# Design review: a minibinder for an ABM domain-containing protein

The target is an ABM domain-containing protein from Actinomycetota.

Target sequence: MLIIAGTLRIEKPATEEVLEACRKMMKATHEESGCIDYVFSVDPIDPTVIHVYERWENDESLQAHFSAPHMEPFRSSMASWGVYDQDILKFQIGSTDKLR

Starting binder: SLPAEVRSLLERIVAYARAGDPEALEEGFKTLFQLYTISLQQGGKLRTFAAYVEKMLREHGFSEEERRVALALAEKFIARRRALLKKHGIKRDQ

Here is the predicted structure of the unmutated complex.
């Protein structure tokens, strides 16, 4: 199991256009085989920060996601938002326990 | 496909460099930078975006002159990104 997590930083506060593109991407990605979680969230304090959280069953599913047909339009959208920083990490998960 | 997407972006960057459209060039490089970060997540070993751009240009058969022009623009993109990071107090290695 993999977690992909981090932040995107955009030059201007997230607009409704940004949020709608995120919703469309989330819906399409949840239909992919091996997608467990796929979330974009605007930071409640700084609307130029978007938090990214993904869970994938395995590396193969994540690899297929990068080539999914909805990815290219989304990458183009992100470029148009003025994304200037992407601090995204991949975590290989050895074990998972419920905290609460 | 990711290789086809990279080729299309590089073709547009080279074409727009001749036409002088800096906004289209910047968006193209922002998209290409996203693809570079994906390559790292897939086990890619290239330490810099400029090295990634050069490798992709060579693999897709761009001429020496096309590569020189595109790489000069990639360095300008990197410099602008670094300035934005500094403006917002963000420290990155690249």
């Amino acid at each position: 199991m993999l977690i992909i997590a981090g932040t995107l930083r955009i030059e201007k506060p997230a607009t409704e256009e940004v949020l709608e593109a995120c919703r469309k991407m989330m819906k399409a990605t949840h239909e992919e085989s091996g997608c467990i979680d796929y979330v974009f969230s605007v930071d409640p304090i700084d609307p130029t920060v978007i938090h990214v959280y993904e869970r994938w069953e395995n590396d193969e599913s994540l690899q297929a996601h990068f080539s999914a047909p909805h990815m290219e339009p989304f990458r183009s959208s992100m470029a148009s938002w003025g994304v200037y920083d992407q601090d995204i990490l991949k975590f290989q998960i050895g074990s998972t326990d419920k905290l609460r | 496909s990711l290789p086809a997407e990279v080729r299309s972006l590089l073709e547009r960057i080279v074409a727009y460099a001749r036409a002088g459209d800096p906004e289209a060039l910047e968006e193209g490089f922002k998209t290409l930078f996203q693809l570079y970060t994906i390559s790292l997540q897939q086990g890619g070993k290239l330490r810099t975006f400029a090295a990634y751009v050069e490798k992709m240009l060579r693999e897709h058969g761009f001429s020496e002159e096309e590569r020189r022009v595109a790489l000069a623009l990639a360095e300008k993109f990197i410099a602008r990104r670094r300035a934005l990071l500094k403006k917002h107090g963000i420290k990155r290695d690249q």

All structures and effects on binding here are computed predictions, presumably reasonable but not measured.

## Glutamate 27 to aspartate, leucine 35 to phenylalanine, leucine 84 to phenylalanine

In binder helix 2, Glu27 rests on target Ala79 and Ser80, and Leu35 on target Arg75. In helix 4, Leu84 meets target Tyr84. Predicted affinity after these substitutions stands far below that of the starting design, which remains the template, the best design so far. The mutant cannot be placed reliably, and no single substitution can be blamed.

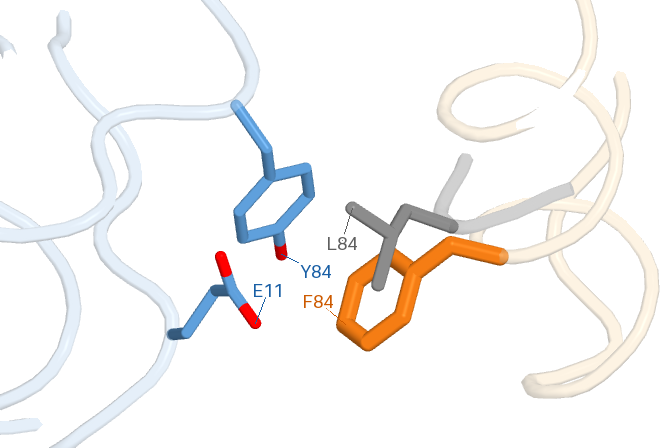
Leucine 84 (gray) to phenylalanine (orange), overlaid on the template's pose beside target Glu11 and Tyr84 (blue). The close-ups each come from a single predicted structure, whose polar contacts are dashed; the text counts only contacts that most of the models share.

## Glutamate 27 to tyrosine

Binder Glu27, against target Ala79 and Ser80, now changes alone. The substitution makes predicted binding weaker. Tyr27 keeps the Ala79 contact and trades Ser80 for packing and a hydrogen bond with target Ser76. These contacts do not explain the decline.

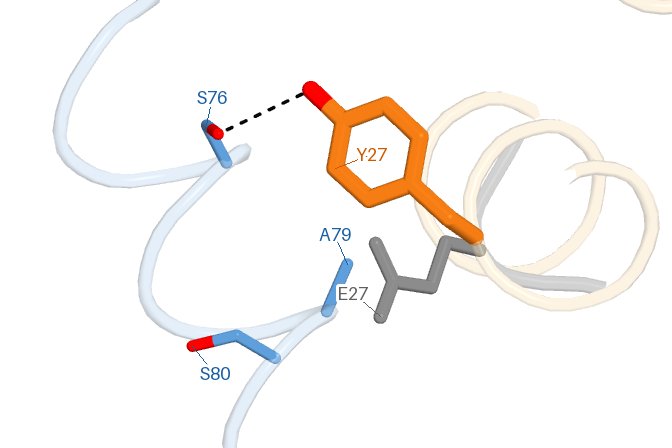
Glutamate 27 to tyrosine, with target Ser76, Ala79 and Ser80.

## Arginine 81 to asparagine

Binder Arg81, in helix 4, forms a salt bridge with target Asp85. With asparagine there, expected affinity worsens sharply. No dependable pose emerges, suggesting that this template needs the charge pair, which a short, neutral amide cannot supply.

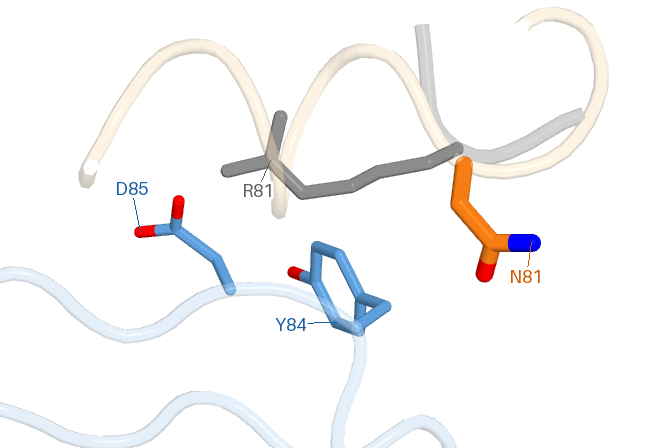
Arginine 81 to asparagine, overlaid on the template's pose near target Tyr84 and Asp85.

## Glutamine 41 to aspartate

Binder Gln41, in helix 2, leans on target Phe66. Modelled affinity after the substitution stands far above the template's, and this mutant takes its place.

Asp41 forms a salt bridge with target Lys90 and a hydrogen bond with target Gln63. These probably outweigh repulsion from nearby target Asp59 and the loss of Phe66 packing by binder residues 41 and 42. Elsewhere, binder Lys30 gains a hydrogen bond to the target's Val83 backbone, and binder His88 gains one to target Tyr84.

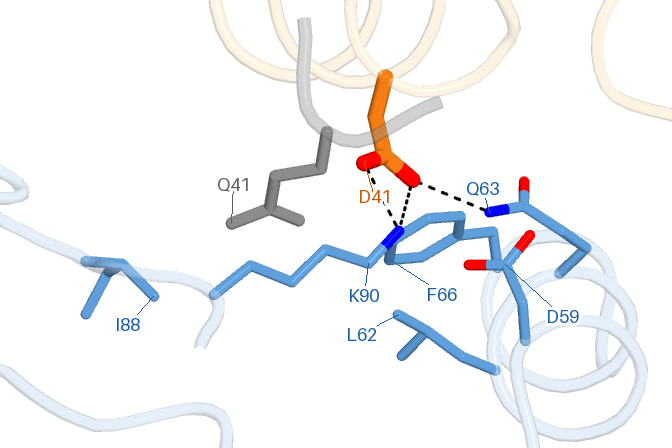
Glutamine 41 to aspartate, with target Asp59, Gln63, Phe66 and Lys90.

## Alanine 50 to proline, glutamate 75 to arginine, leucine 85 to arginine

Binder Ala50 (helix 3) and Glu75 (helix 4) make no lasting target contact, while Leu85 (helix 4) lies against target Tyr84 and Asp85. The substitutions make predicted binding stronger, and all three enter the template.

Arg85 keeps the Tyr84 packing and adds a salt bridge to Asp85. Arginine's hydrocarbon stem and positive tip suit a ring beside an acid. With the other two positions still off the interface, it is the likeliest contributor, though it is not tested alone.

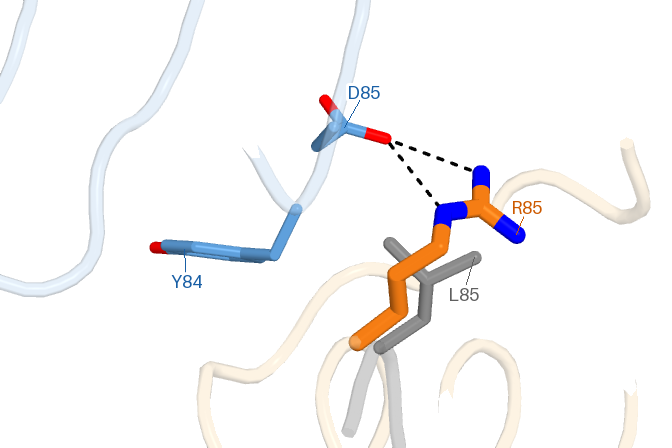
Leucine 85 to arginine, with target Tyr84 and Asp85.

## Leucine 35 to tryptophan, arginine 85 to aspartate, isoleucine 90 to tyrosine

Binder Leu35 touches target Arg75, Arg85 engages target Tyr84 and Asp85, and loop residue Ile90 meets target Arg9 and Asp85. With these replaced, computed affinity worsens greatly. The complex becomes uncertain. An acid facing target Asp85 should be repelled, although either new ring could also interfere.

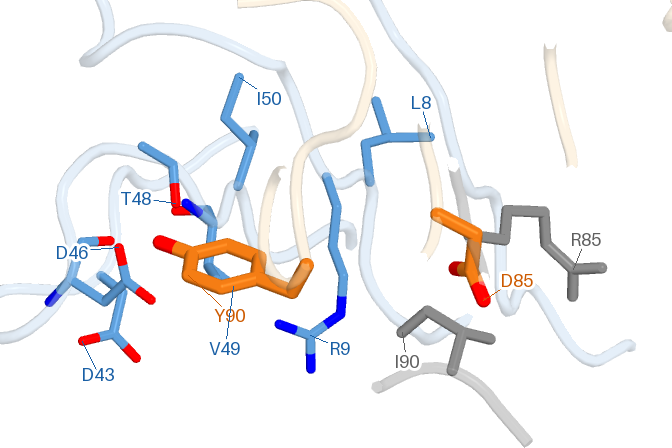
Isoleucine 90 to tyrosine and arginine 85 to aspartate, overlaid on the template's pose, with target Arg9, Asp43 and Asp46.

## Leucine 2 to tyrosine

Binder Leu2, in helix 1, sits against target Phe66. Predicted affinity after this substitution stands far below the template's. Tyr2 still touches Phe66 and even hydrogen-bonds to its backbone, so the contacts leave the loss unexplained.

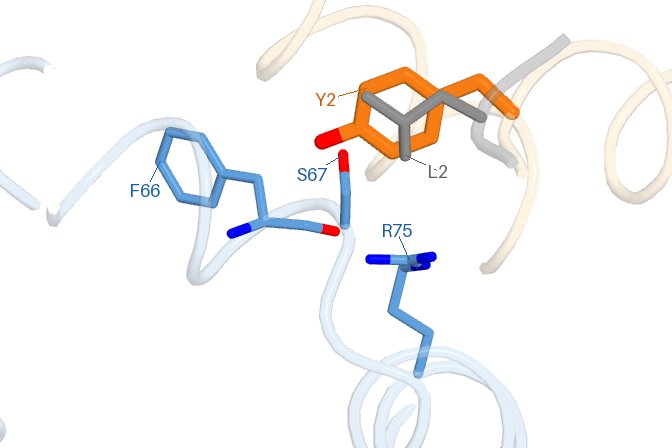
Leucine 2 to tyrosine, with target Phe66, Ser67 and Arg75.

## Glutamine 34 to methionine, arginine 75 to glutamate, arginine 81 to glutamine

Binder Gln34, in helix 2, lies on target Arg75 and hydrogen-bonds to its backbone. The binder's own Arg75 has no steady partner, and its Arg81 now only grazes target Tyr84. The substitutions make modelled binding much weaker.

Met34 covers target Arg75, Met78 and Ala79 without the hydrogen bond, and binder Arg85 leaves target Tyr84. Those losses may matter, as may the reduced positive charge facing an acidic target.

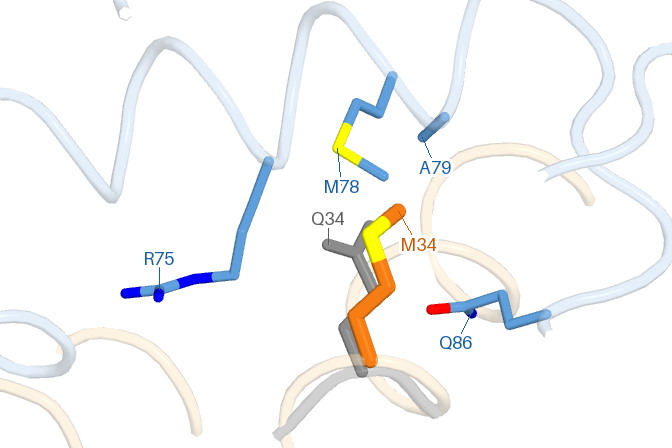
Glutamine 34 to methionine, with target Arg75, Met78 and Ala79.

## Arginine 85 to histidine

Binder Arg85 spans target Tyr84 and Asp85. With histidine there, expected affinity worsens steeply, and no trustworthy pose remains. Shorter and mostly uncharged, histidine probably provides neither arginine's salt bridge nor the original leucine's nonpolar packing.

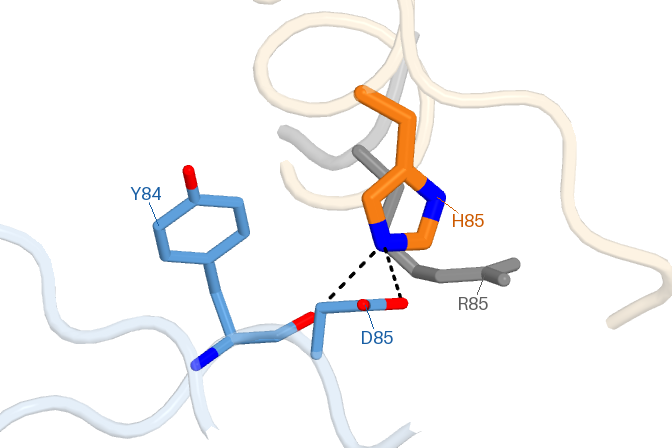
Arginine 85 to histidine, with target Tyr84 and Asp85.

## Leucine 35 to tryptophan

Binder Leu35, which contacts target Arg75, now changes alone. Computed affinity stands far below the template's, and the binder has no convincing placement. Phenylalanine here accompanied a similar result, so aromatic rings may be too bulky for this spot.

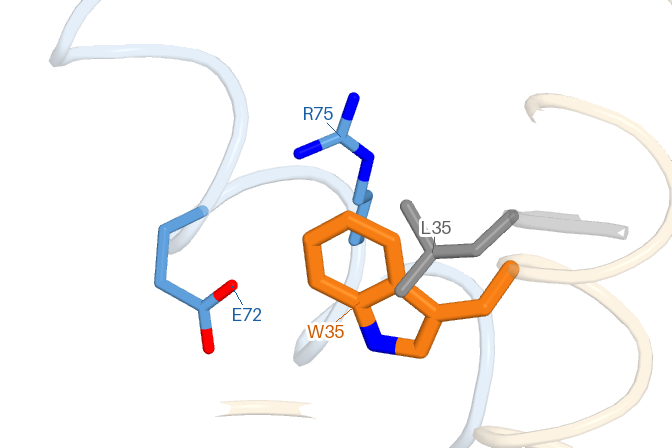
Leucine 35 to tryptophan, with target Glu72 and Arg75.

## Glutamate 27 to threonine, lysine 30 to arginine, arginine 92 to asparagine

Binder Glu27 touches target Ala79 and Ser80, while Lys30, also in helix 2, reaches the target's Ala79 and Val83 backbone. Loop residue Arg92 pairs with target Asp85 and Asp87. The substitutions leave predicted binding about the same, and the template is retained.

Asn92 gives up both salt bridges, whereas Arg30 gains one with target Glu11 and hydrogen-bonds to the Ala79 backbone. Gains and losses may cancel.

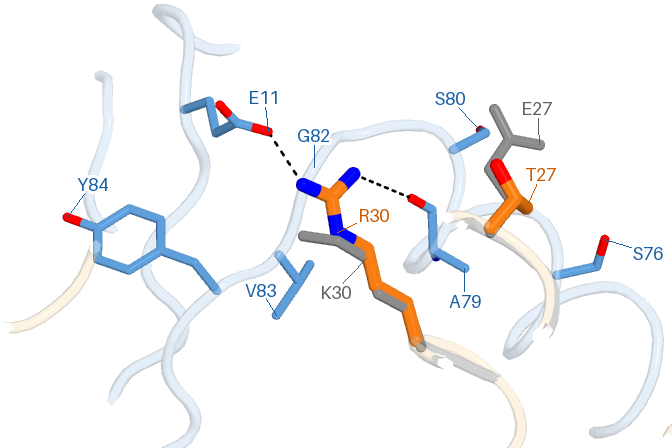
Lysine 30 to arginine and glutamate 27 to threonine, with target Glu11, Ala79 and Gly82.

## Leucine 2 to tyrosine, glutamate 5 to arginine, phenylalanine 33 to tyrosine

In binder helix 1, Leu2 meets target Phe66, and Glu5 pairs with target Arg75 beside Glu72. Binder Phe33, in helix 2, brushes target Gln86. With all three replaced, modelled affinity worsens greatly, and the pose is unresolved. Tyr2 is already unfavorable alone, and reversing the charge opposite Arg75 plausibly adds repulsion.

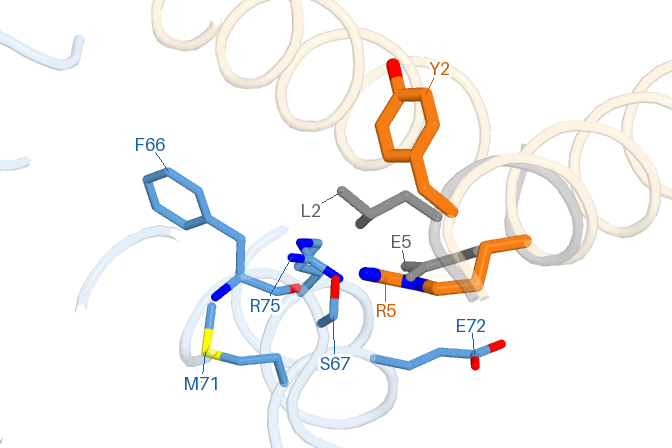
Glutamate 5 to arginine and leucine 2 to tyrosine, overlaid on the template's pose near target Phe66, Glu72 and Arg75.

## Lysine 30 to threonine, isoleucine 38 to glutamate, arginine 81 to valine

Binder Lys30 contacts target Ala79 and Val83, Ile38 in helix 2 rests on target Phe66, and Arg81 skims target Tyr84. Expected affinity after the substitutions stands far below the template's.

Glu38 gains a salt bridge with target Arg75, but both it and binder Leu2 leave Phe66, and Thr30 lacks the Val83 hydrogen bond. The new charge pair apparently cannot offset the combined changes.

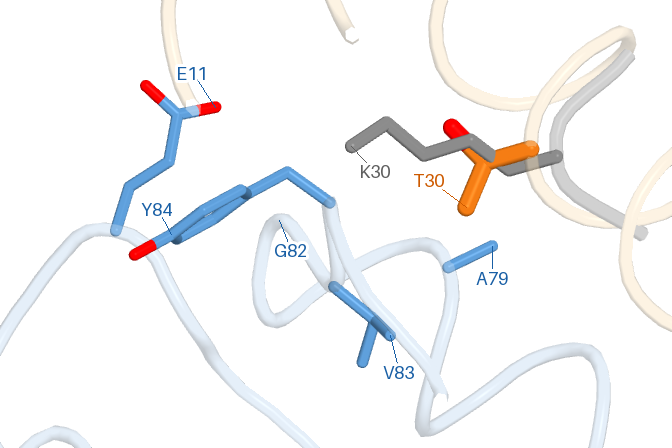
Lysine 30 to threonine, with target Ala79 and Val83.

## Proline 3 to lysine, proline 22 to glutamate, arginine 85 to serine

Binder Pro3 (helix 1) and Pro22 (helix 2) lack persistent target contacts, while Arg85 holds target Tyr84 and Asp85. The substitutions make computed binding much weaker.

The binder adopts a different pose, with Ser85 hydrogen-bonding to target Thr48, Tyr84 and the Glu11 backbone. Losing the Asp85 salt bridge is a likely cause, though replacing the prolines could contribute.

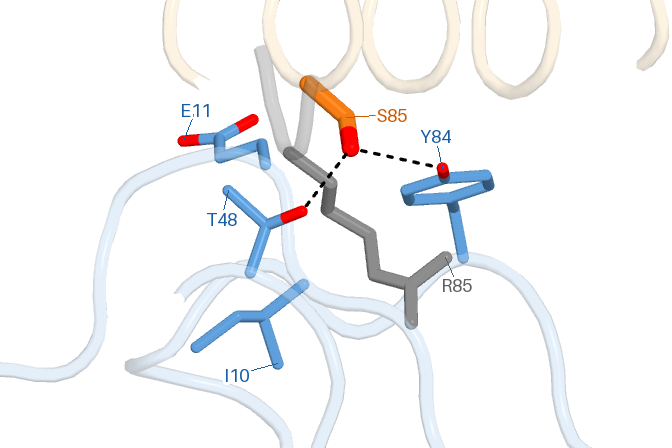
Arginine 85 to serine, with the template overlaid on the new pose near target Glu11, Thr48 and Tyr84.

## Lysine 30 to aspartate, threonine 31 to valine, glutamine 34 to phenylalanine

Along binder helix 2, Lys30 meets target Ala79 and Val83, while Thr31 and Gln34 contact target Arg75. With these replaced, predicted affinity worsens sharply.

The pose shifts, Val31 disengages, and binder Leu2 and Glu5 lose their packing. Phe34 spreads over target Glu72, Arg75 and Ser76 without a hydrogen bond, and its bulk may displace helix 1.

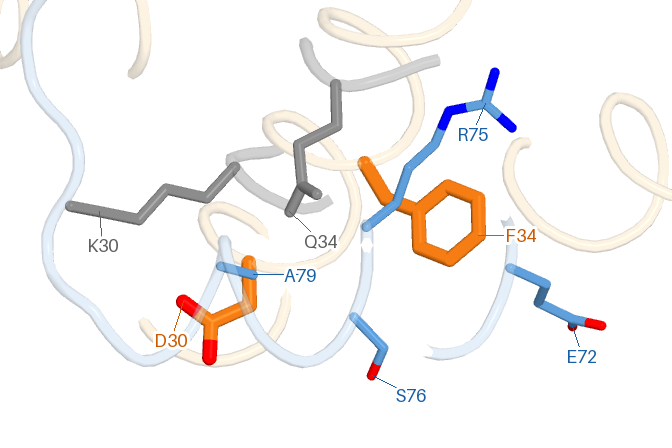
Glutamine 34 to phenylalanine and lysine 30 to aspartate, with the template overlaid on the new pose near target Glu72, Arg75 and Ala79.

## Leucine 2 to aspartate, glutamate 27 to arginine, arginine 81 to phenylalanine

Binder Leu2 touches target Phe66, Glu27 meets target Ala79 and Ser80, and Arg81 just reaches target Tyr84. Modelled affinity after the substitutions stands far below the template's.

Phe81 settles against target Glu11 and Tyr84, but Asp2 and Arg27 lose contact and binder Glu5 loses its packing. Loosening helices 1 and 2 probably costs more than helix 4 gains.

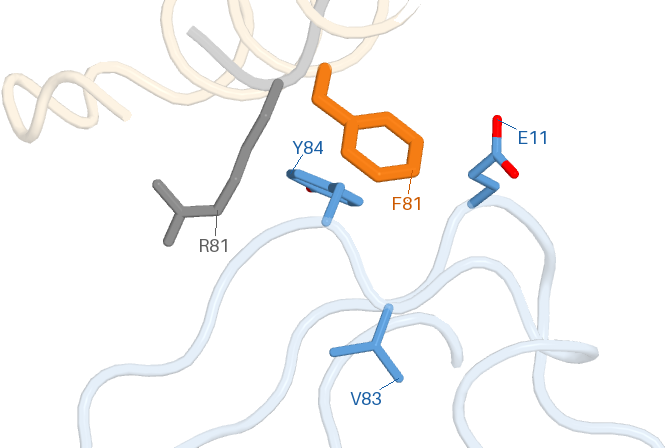
Arginine 81 to phenylalanine, with target Glu11, Val83 and Tyr84.

## Lysine 30 to serine, aspartate 41 to glutamate, arginine 80 to phenylalanine

Binder Lys30 contacts target Ala79 and Val83, and Asp41 bonds to target Gln63 and Lys90 near Asp59. Binder Arg80, in helix 4, has no regular target partner. The substitutions make predicted binding stronger, and all three enter the template.

In a shifted pose, Glu41 lies on target Phe66 and pairs with target Arg75, away from Asp59. Binder Phe33 gains packing on target Met78 and Ala79, and binder Leu2 moves from target Phe66 to Ser67. Ser30 only brushes Ala79, and Phe80 stays off the interface. Relieved repulsion and new nonpolar packing may explain the gain, but no substitution is isolated.

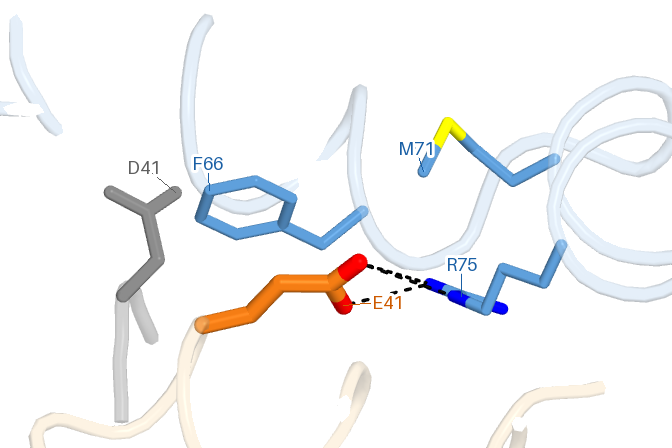
Aspartate 41 to glutamate, with the previous template overlaid on the new pose near target Phe66, Met71 and Arg75.

## Serine 30 to phenylalanine, threonine 37 to serine, leucine 84 to tryptophan

Binder Ser30 grazes target Ala79, Thr37 in helix 2 touches target Arg75 and hydrogen-bonds to target Gln86, and Leu84 rests on target Glu11 and Tyr84. With these replaced, expected affinity worsens greatly. No reliable pose is available to explain why, although two large rings could crowd the interface.

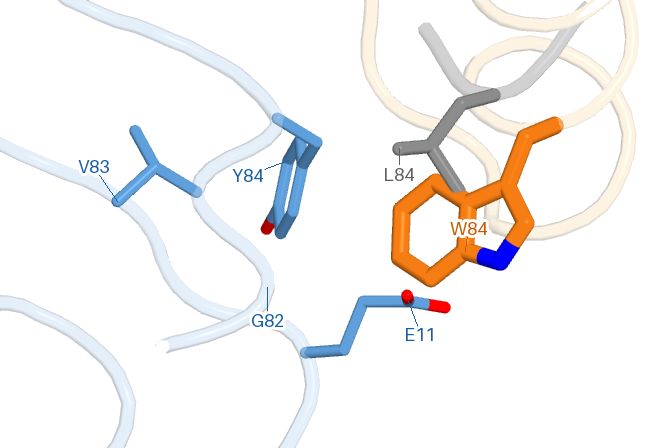
Leucine 84 to tryptophan, overlaid on the template's pose near target Glu11 and Tyr84.

## The resulting design and what the predictions favor

The best design carries Ser30, Glu41, Pro50, Arg75, Phe80 and Arg85, and its predicted affinity stands far above the starting binder's.

Final binder: SLPAEVRSLLERIVAYARAGDPEALEEGFSTLFQLYTISLEQGGKLRTFPAYVEKMLREHGFSEEERRVALALARKFIAFRRALRKKHGIKRDQ

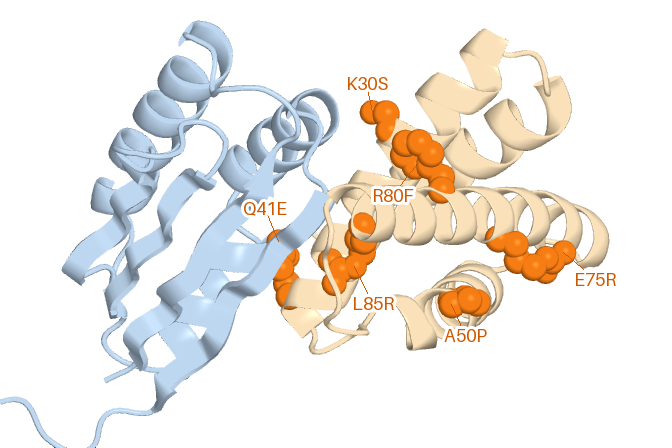
The final complex, with the target pale blue, the binder pale orange and the substituted side chains as orange spheres.

Binder helices 2 and 4 carry most of this confidently modelled interface. On helix 2, the predictions favor an acid at position 41, able to pair with target Lys90 or Arg75. Binder Phe33 covers the target's nonpolar Met78, Ala79 and Val83. Binder Gln34, Thr37 and Ile38 surround target Arg75, which also pairs with Glu5 of binder helix 1.

On helix 4, they favor arginines at 81 and 85, facing the target's Val83 to Asp85 stretch. Binder Leu84, His88 and Ile90 enclose target Tyr84, while Lys87 pairs with target Glu11 and Arg92 with target Asp85 and Asp87. Binder positions 27, 30 and 92 tolerate some change, at least in combination.

The predictions argue against tyrosine at binder position 2 or 27, tryptophan at 35, asparagine at 81 and histidine at 85. Evidence against short polar residues at 85, or rings at 30, 34 and 84, is less certain because it comes only from combined substitutions.